Scientist: The target is a YokE-like PH domain-containing protein from Loigolactobacillus bifermentans. Its site consists of strands and neighboring loops.

The target sequence is: MLEPVSHGSIWDEVIEMNTYLEIIENQQAQFCYTNLYFTADSLQLTYTAGKQSTRRDTLDLTQIKQGIQDEFLGATRISFHYGDREYVFFSQGNGIIEYLTDHLGDQLVKIARTENAS

Our starting 78-residue minibinder is: SRRRRELVREIEEAFRRFPQRIQNEYRDLLRELRRAVEEDDDDRIYDTINRILRRIREEGDPDLQRIFELLFELLAQL

A model of the two together, with the target as the first chain:
């Protein structure tokens, strides 16, 4: 007998966000604006990438690899690999970094660019 | 569409504060972006924004952060 894997009501808070996204595939970057939210086992991304076609990526959290938190253009960036793609998120002062670290924390390696030479 | 044109103007103004080398590097792309916005050609707007963002990504200059953000705001208008 399988134990229940779903806990509580489906209406437990699903917090979604909208943010900037870069997807790198075959060494080509594509930049877009995405809606995202987490389920118990996935990250859901809905975005438009050229030709006005809407795309939805469902990322199995167990298959997210090489998560990194670093800096880009003076702001925090979070990236990870999934299959043949790299997904990159940028700080906007809207809580996206905290949101991502709350759900991906154990999978992210923080790389500090401390250059405060004295 | 008025917001799109406002964003293009802000992007152009932001670039004018950079050294001439930077202005020359992006001039043709900015002209293409303005034309795409004037024509309401979403595919060209998307493609041109992406080309500019890729170049900013390669440059890695923190002074370009404001322009980077403005370009994403324009993407959000699509």

Colleague: The binder faces that site with helices 3 and 4. All structures and binding outcomes here are computed rather than measured. Each trial is compared with the parent sequence, the best design so far, and only improvements carry forward.

Scientist: I'm worried Ile56→Leu, in helix 3, might wreck binding. Should I be?

Colleague: Yes, binding is predicted to worsen. Isoleucine only grazes target Leu73, and leucine makes no lasting target contact. So faint a contact hardly explains the loss.

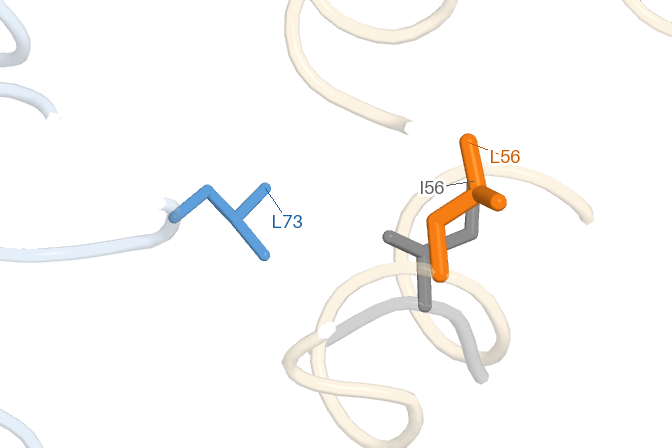
Ile56→Leu near target Leu73, with the old side chain gray, the new one orange and target residues blue. Here and below, any dashes link polar atoms that lie close in one sampled model; the description keeps to bonds found in a majority of the models.

Scientist: Say we put Asn50→His into helix 3. Gain, loss, or no real change?

Colleague: A predicted loss. Histidine keeps asparagine's packing and backbone hydrogen bond with target Phe31, and adds contact with target Gln30. However, binder Asp43 and Tyr46 lose their backbone bonds to target Lys51 and Phe31, though Tyr46 gains one to target Gly50. The larger ring may shift the helix.

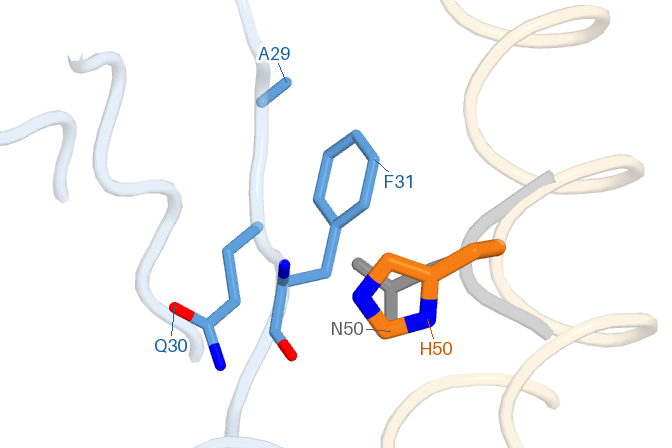
Asn50→His beside target Ala29, Gln30 and Phe31.

Scientist: Classify binding after Asn50→Leu as increased, decreased, or unchanged.

Colleague: Sharply decreased in the prediction, with no reliable placement of the binder. Leucine is close to asparagine in size, but its side chain cannot hydrogen-bond to the backbone of target Phe31, which probably matters.

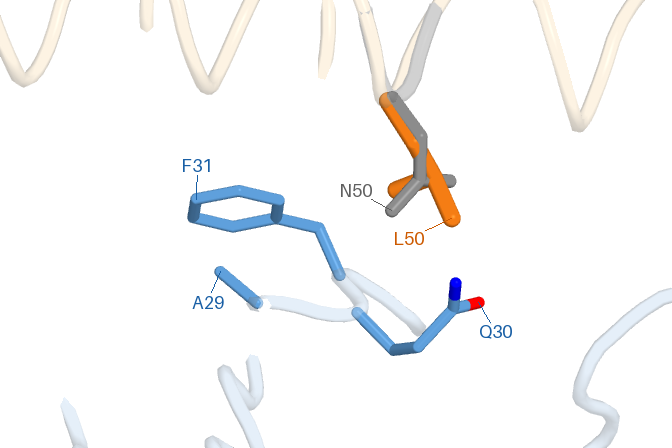
Asn50→Leu laid onto the earlier design's pose, with target Ala29, Gln30 and Phe31.

Scientist: Should I worry about Leu53→Phe, a turn further along?

Colleague: Yes, binding is expected to weaken. Both side chains rest against target Phe31, so the contacts offer no clear cause.

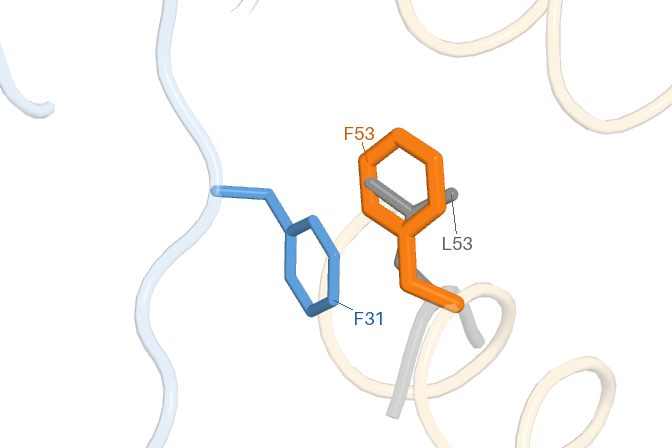
Leu53→Phe beside target Phe31.

Scientist: Suppose we use Leu53→Ile. Gain, loss, or neither?

Colleague: A large predicted loss. Isoleucine still meets target Phe31, but binder Tyr46 loses its bond to that residue's backbone, and binder Phe68 loses its packing there. Branching close to the helix backbone may disturb the surrounding fit.

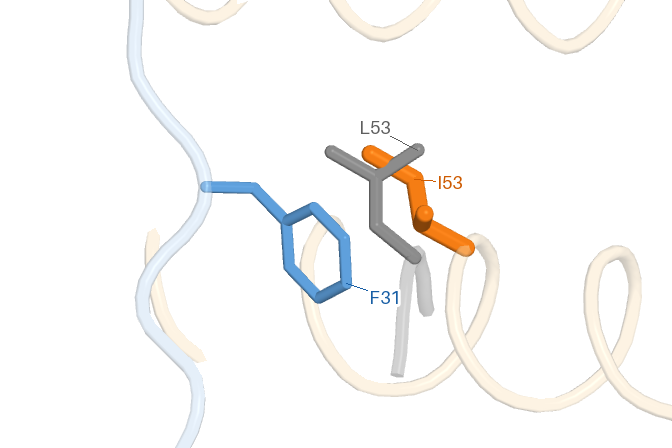
Leu53→Ile beside target Phe31.

Scientist: Is binding increased, decreased, or unchanged by Asn50→Phe?

Colleague: Greatly decreased, by prediction, and no convincing complex emerges. Phenylalanine adds bulk and cannot replace asparagine's hydrogen bond to target Phe31. Taken with histidine and leucine, this suggests the position needs both compactness and polarity.

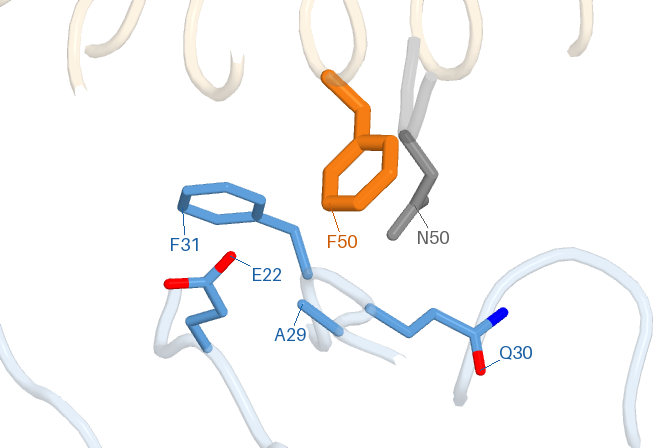
Asn50→Phe with target Glu22, Ala29, Gln30 and Phe31.

Scientist: I'm worried Glu73→Gln, in helix 4, might hurt binding. Should I be?

Colleague: No, it is predicted to enhance it, and it joins the parent sequence. Either residue only brushes target Tyr20, while binder Tyr46 gains packing against target Gln30. Removing a negative charge may help, but the direct contacts don't show why.

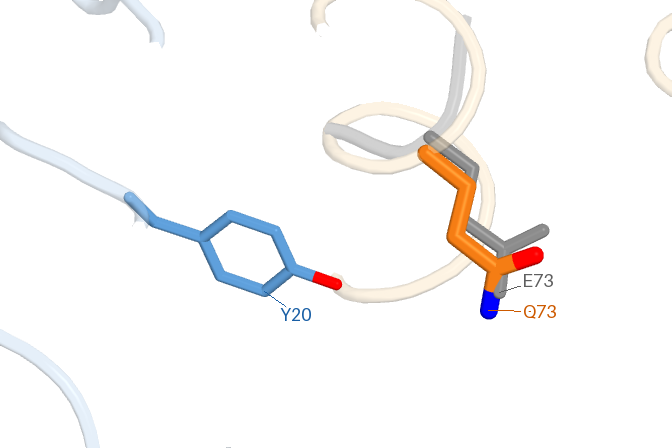
Glu73→Gln near target Tyr20.

Scientist: Say we engineer Leu53→Phe into this new parent sequence. Gain, loss, or no real change?

Colleague: A predicted loss, this time large. Contact with target Phe31 persists, but binder Arg54 stops packing against target Ala29. Leucine's shape seems to fit better than either a ring or isoleucine's branch.

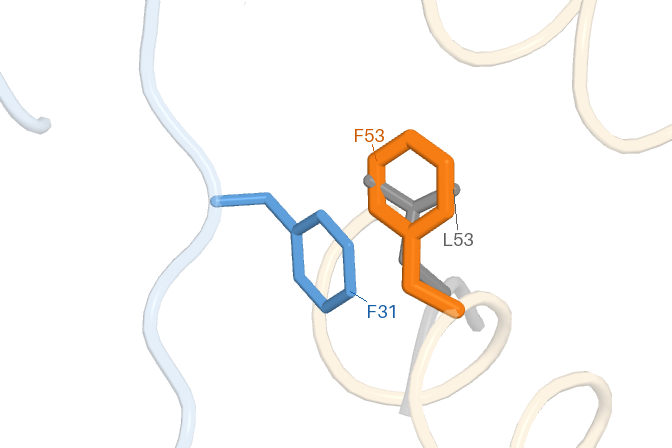
Leu53→Phe with target Phe31.

Scientist: How would you classify binding with Phe72→Met, in the binder's helix 4?

Colleague: Decreased in the model. Phenylalanine lies against target Tyr20, Phe31 and Phe90, whereas methionine misses Phe90. A flat ring probably suits this aromatic cluster better than a flexible chain.

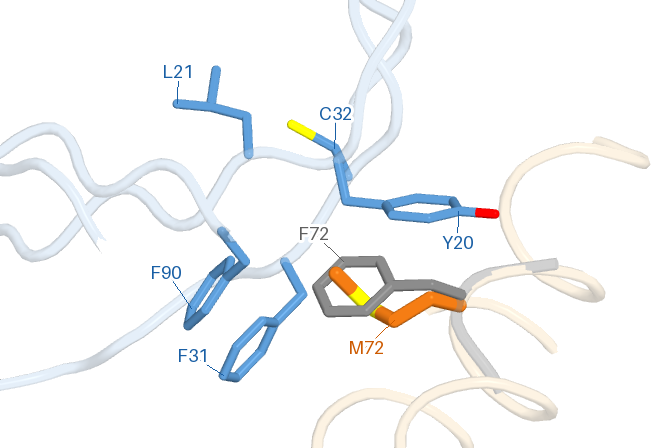
Binder Phe72→Met with target Tyr20, Leu21, Phe31, Cys32 and Phe90.

Scientist: Is Phe72→Trp at the same position cause for concern?

Colleague: Yes, predicted binding worsens. Tryptophan keeps phenylalanine's aromatic partners and also reaches target Cys32. Extra contact need not mean a better fit, and the larger ring may sit awkwardly.

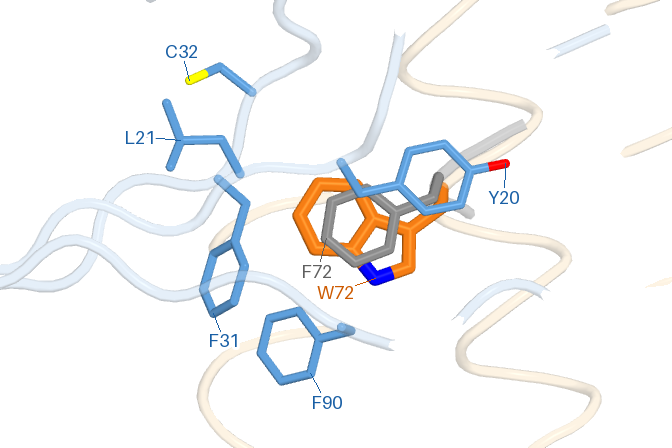
Binder Phe72→Trp with target Tyr20, Leu21, Phe31, Cys32 and Phe90.

Scientist: Suppose helix 3 carries Tyr46→Phe. Gain, loss, or no real change?

Colleague: No real change is predicted, so tyrosine stays. Removing the hydroxyl costs the hydrogen bonds to target Gln30 and the backbone of target Phe31, but the ring still covers target Gln30, Ala49 and Gly50. That packing appears to be the main contribution.

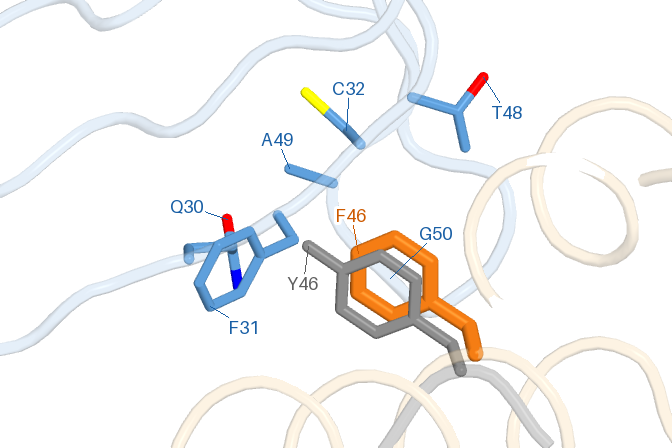
Tyr46→Phe with target Gln30, Phe31, Cys32, Thr48, Ala49 and Gly50.

Scientist: Classify Phe68→Val, in helix 4: binding increased, decreased, or unchanged?

Colleague: Computed binding is strongly decreased. Phenylalanine spans target Phe31, Phe72, Leu73 and Phe90, while valine holds no stable contact, and neighboring binder residues lose packing too. Valine is hydrophobic but presumably too short to reach this patch.

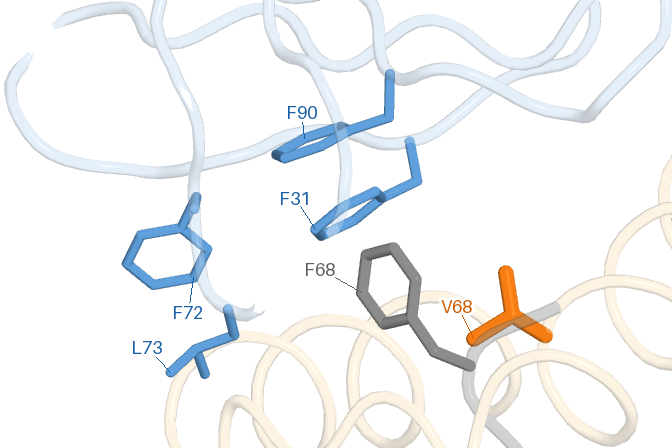
Phe68→Val with target Phe31, Phe72, Leu73 and Phe90.

Scientist: I'm worried about Ile56→Trp. Should I be?

Colleague: Yes, binding is predicted to be much worse. Tryptophan packs against target Leu73, which isoleucine only skims, but binder Phe68 loses target Phe31, and binder Arg57 comes near the likewise positive target Arg77. Since leucine also fares worse, isoleucine's particular shape may support the binder's helix packing.

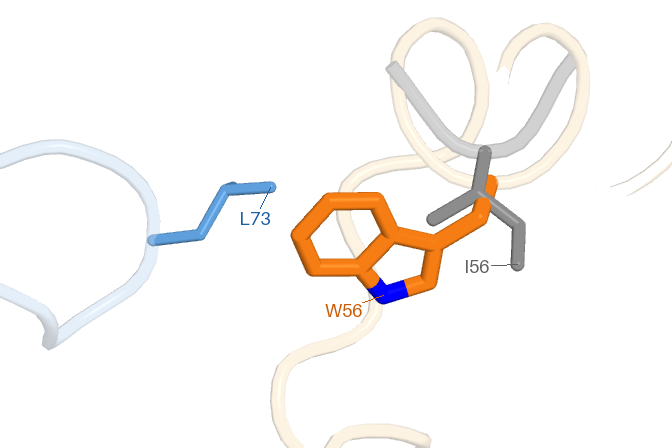
Ile56→Trp near target Leu73.

Scientist: Say we engineer Phe72→Glu into the binder. Gain, loss, or neither?

Colleague: A large predicted loss, with no dependable binding arrangement. A carboxylate replaces the ring that meets target Tyr20, Phe31 and Phe90, and burying a charge there is probably costly.

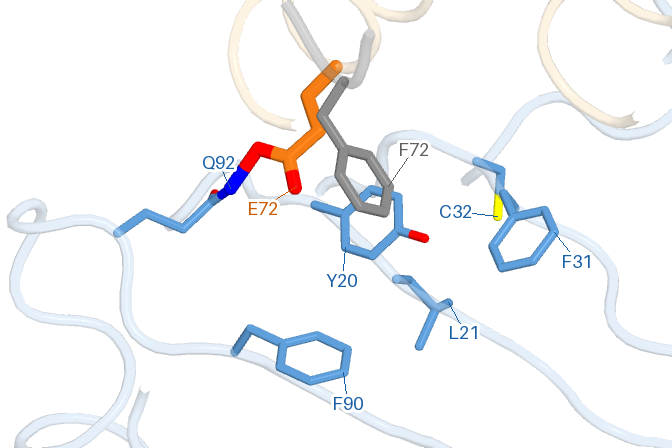
Binder Phe72→Glu with target Tyr20, Leu21, Phe31, Cys32, Phe90 and Gln92.

Scientist: Does Leu75→Phe, late in helix 4, leave binding increased, decreased, or unchanged?

Colleague: Greatly decreased in the model. Both residues touch target Phe31 and Cys32, but binder Ala76 loses target Tyr33, and binder Arg57 approaches the positive target Arg77. The added bulk may push the helix end away.

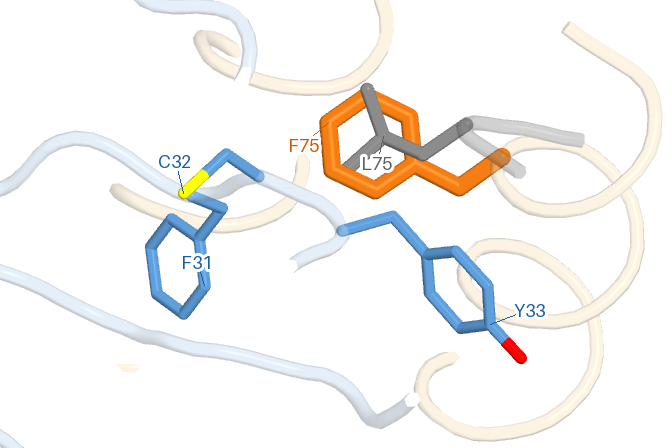
Leu75→Phe with target Phe31, Cys32 and Tyr33.

Scientist: Should I fear that Arg57→Lys, in helix 3, spoils binding?

Colleague: No, binding is expected to improve, and the change carries forward. Lysine keeps the salt bridge to target Glu22 and the packing against target Phe72, while giving up contact with target Phe31. Its smaller charged tip may fit more easily.

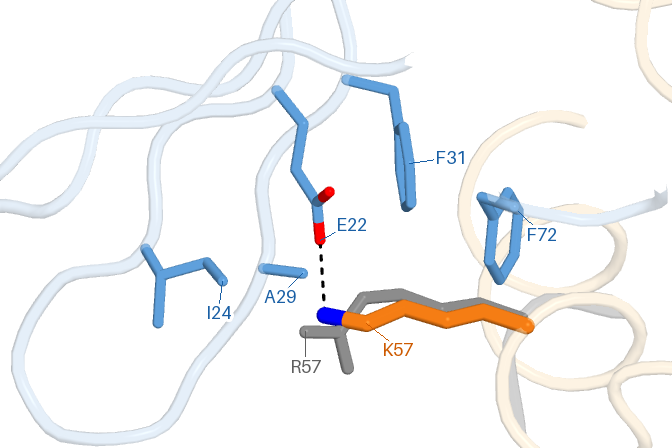
Arg57→Lys with target Glu22, Ile24, Ala29, Phe31 and Phe72.

Scientist: Suppose we follow with Lys57→Trp. Gain, loss, or no real change?

Colleague: A large loss is predicted. Tryptophan adds contacts with target Phe31, Arg77, Val88 and Phe90, but forfeits the salt bridge to target Glu22. Charge pairing seems more valuable here than broad contact.

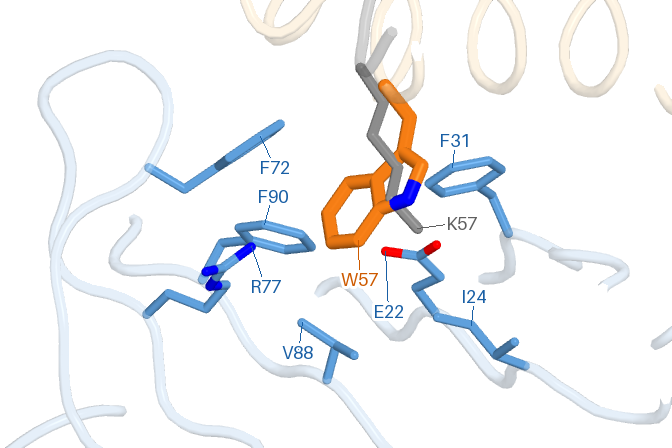
Lys57→Trp with target Glu22, Ile24, Phe31, Phe72, Arg77, Val88 and Phe90.

Scientist: Classify the effect of Gln65→Gly, in helix 4, on binding.

Colleague: Increased, by prediction, so it enters the parent sequence. Glutamine packs against target Leu73, whereas glycine scarcely reaches it, and binder Pro62 loses that contact too. Meanwhile, binder Glu69 gains a hydrogen bond to target Tyr20, and binder Arg54 gains packing against target Phe31. Removing the side chain may let the helices settle differently.

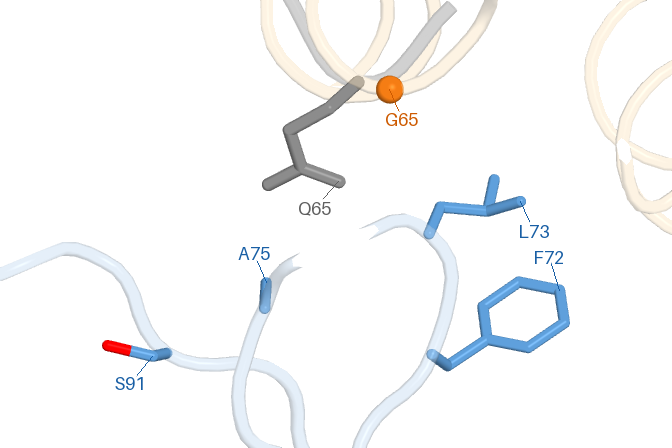
Gln65→Gly with target Phe72, Leu73, Ala75 and Ser91.

Scientist: Which design is best overall?

Colleague: The one combining Glu73→Gln, Arg57→Lys and Gln65→Gly. It is predicted to bind far better than the start, with a confidently modeled interface.

Its sequence is: SRRRRELVREIEEAFRRFPQRIQNEYRDLLRELRRAVEEDDDDRIYDTINRILRRIKEEGDPDLGRIFELLFQLLAQL

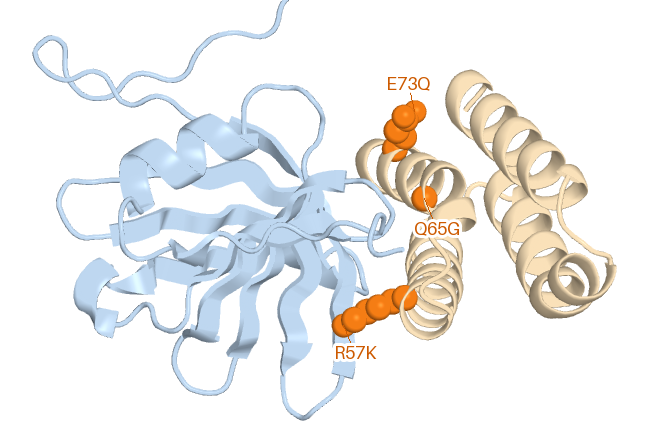
The final complex, with the target pale blue, the binder pale orange and side chains that differ from the start as orange spheres.

Scientist: So what does this target want from a binder?

Colleague: The predictions favor closely fitted hydrophobic side chains around target Phe31, supplied by binder Leu53, Phe68, Phe72 and Leu75, with Ile56 at the margin. Binder position 46 takes either tyrosine or phenylalanine.

For polar contacts, they favor a compact Asn50 bonding to the target's backbone and a positive residue at binder position 57, preferably lysine, opposite target Glu22. At the binder's periphery, they prefer glycine at 65 and neutral glutamine at 73.

They argue against extra bulk at binder positions 53, 56, 57, 72 and 75, isoleucine at 53, and nonpolar or larger residues at 50. They also disfavor trading the ring at 68 for a short side chain, or the ring at 72 for a flexible or charged one.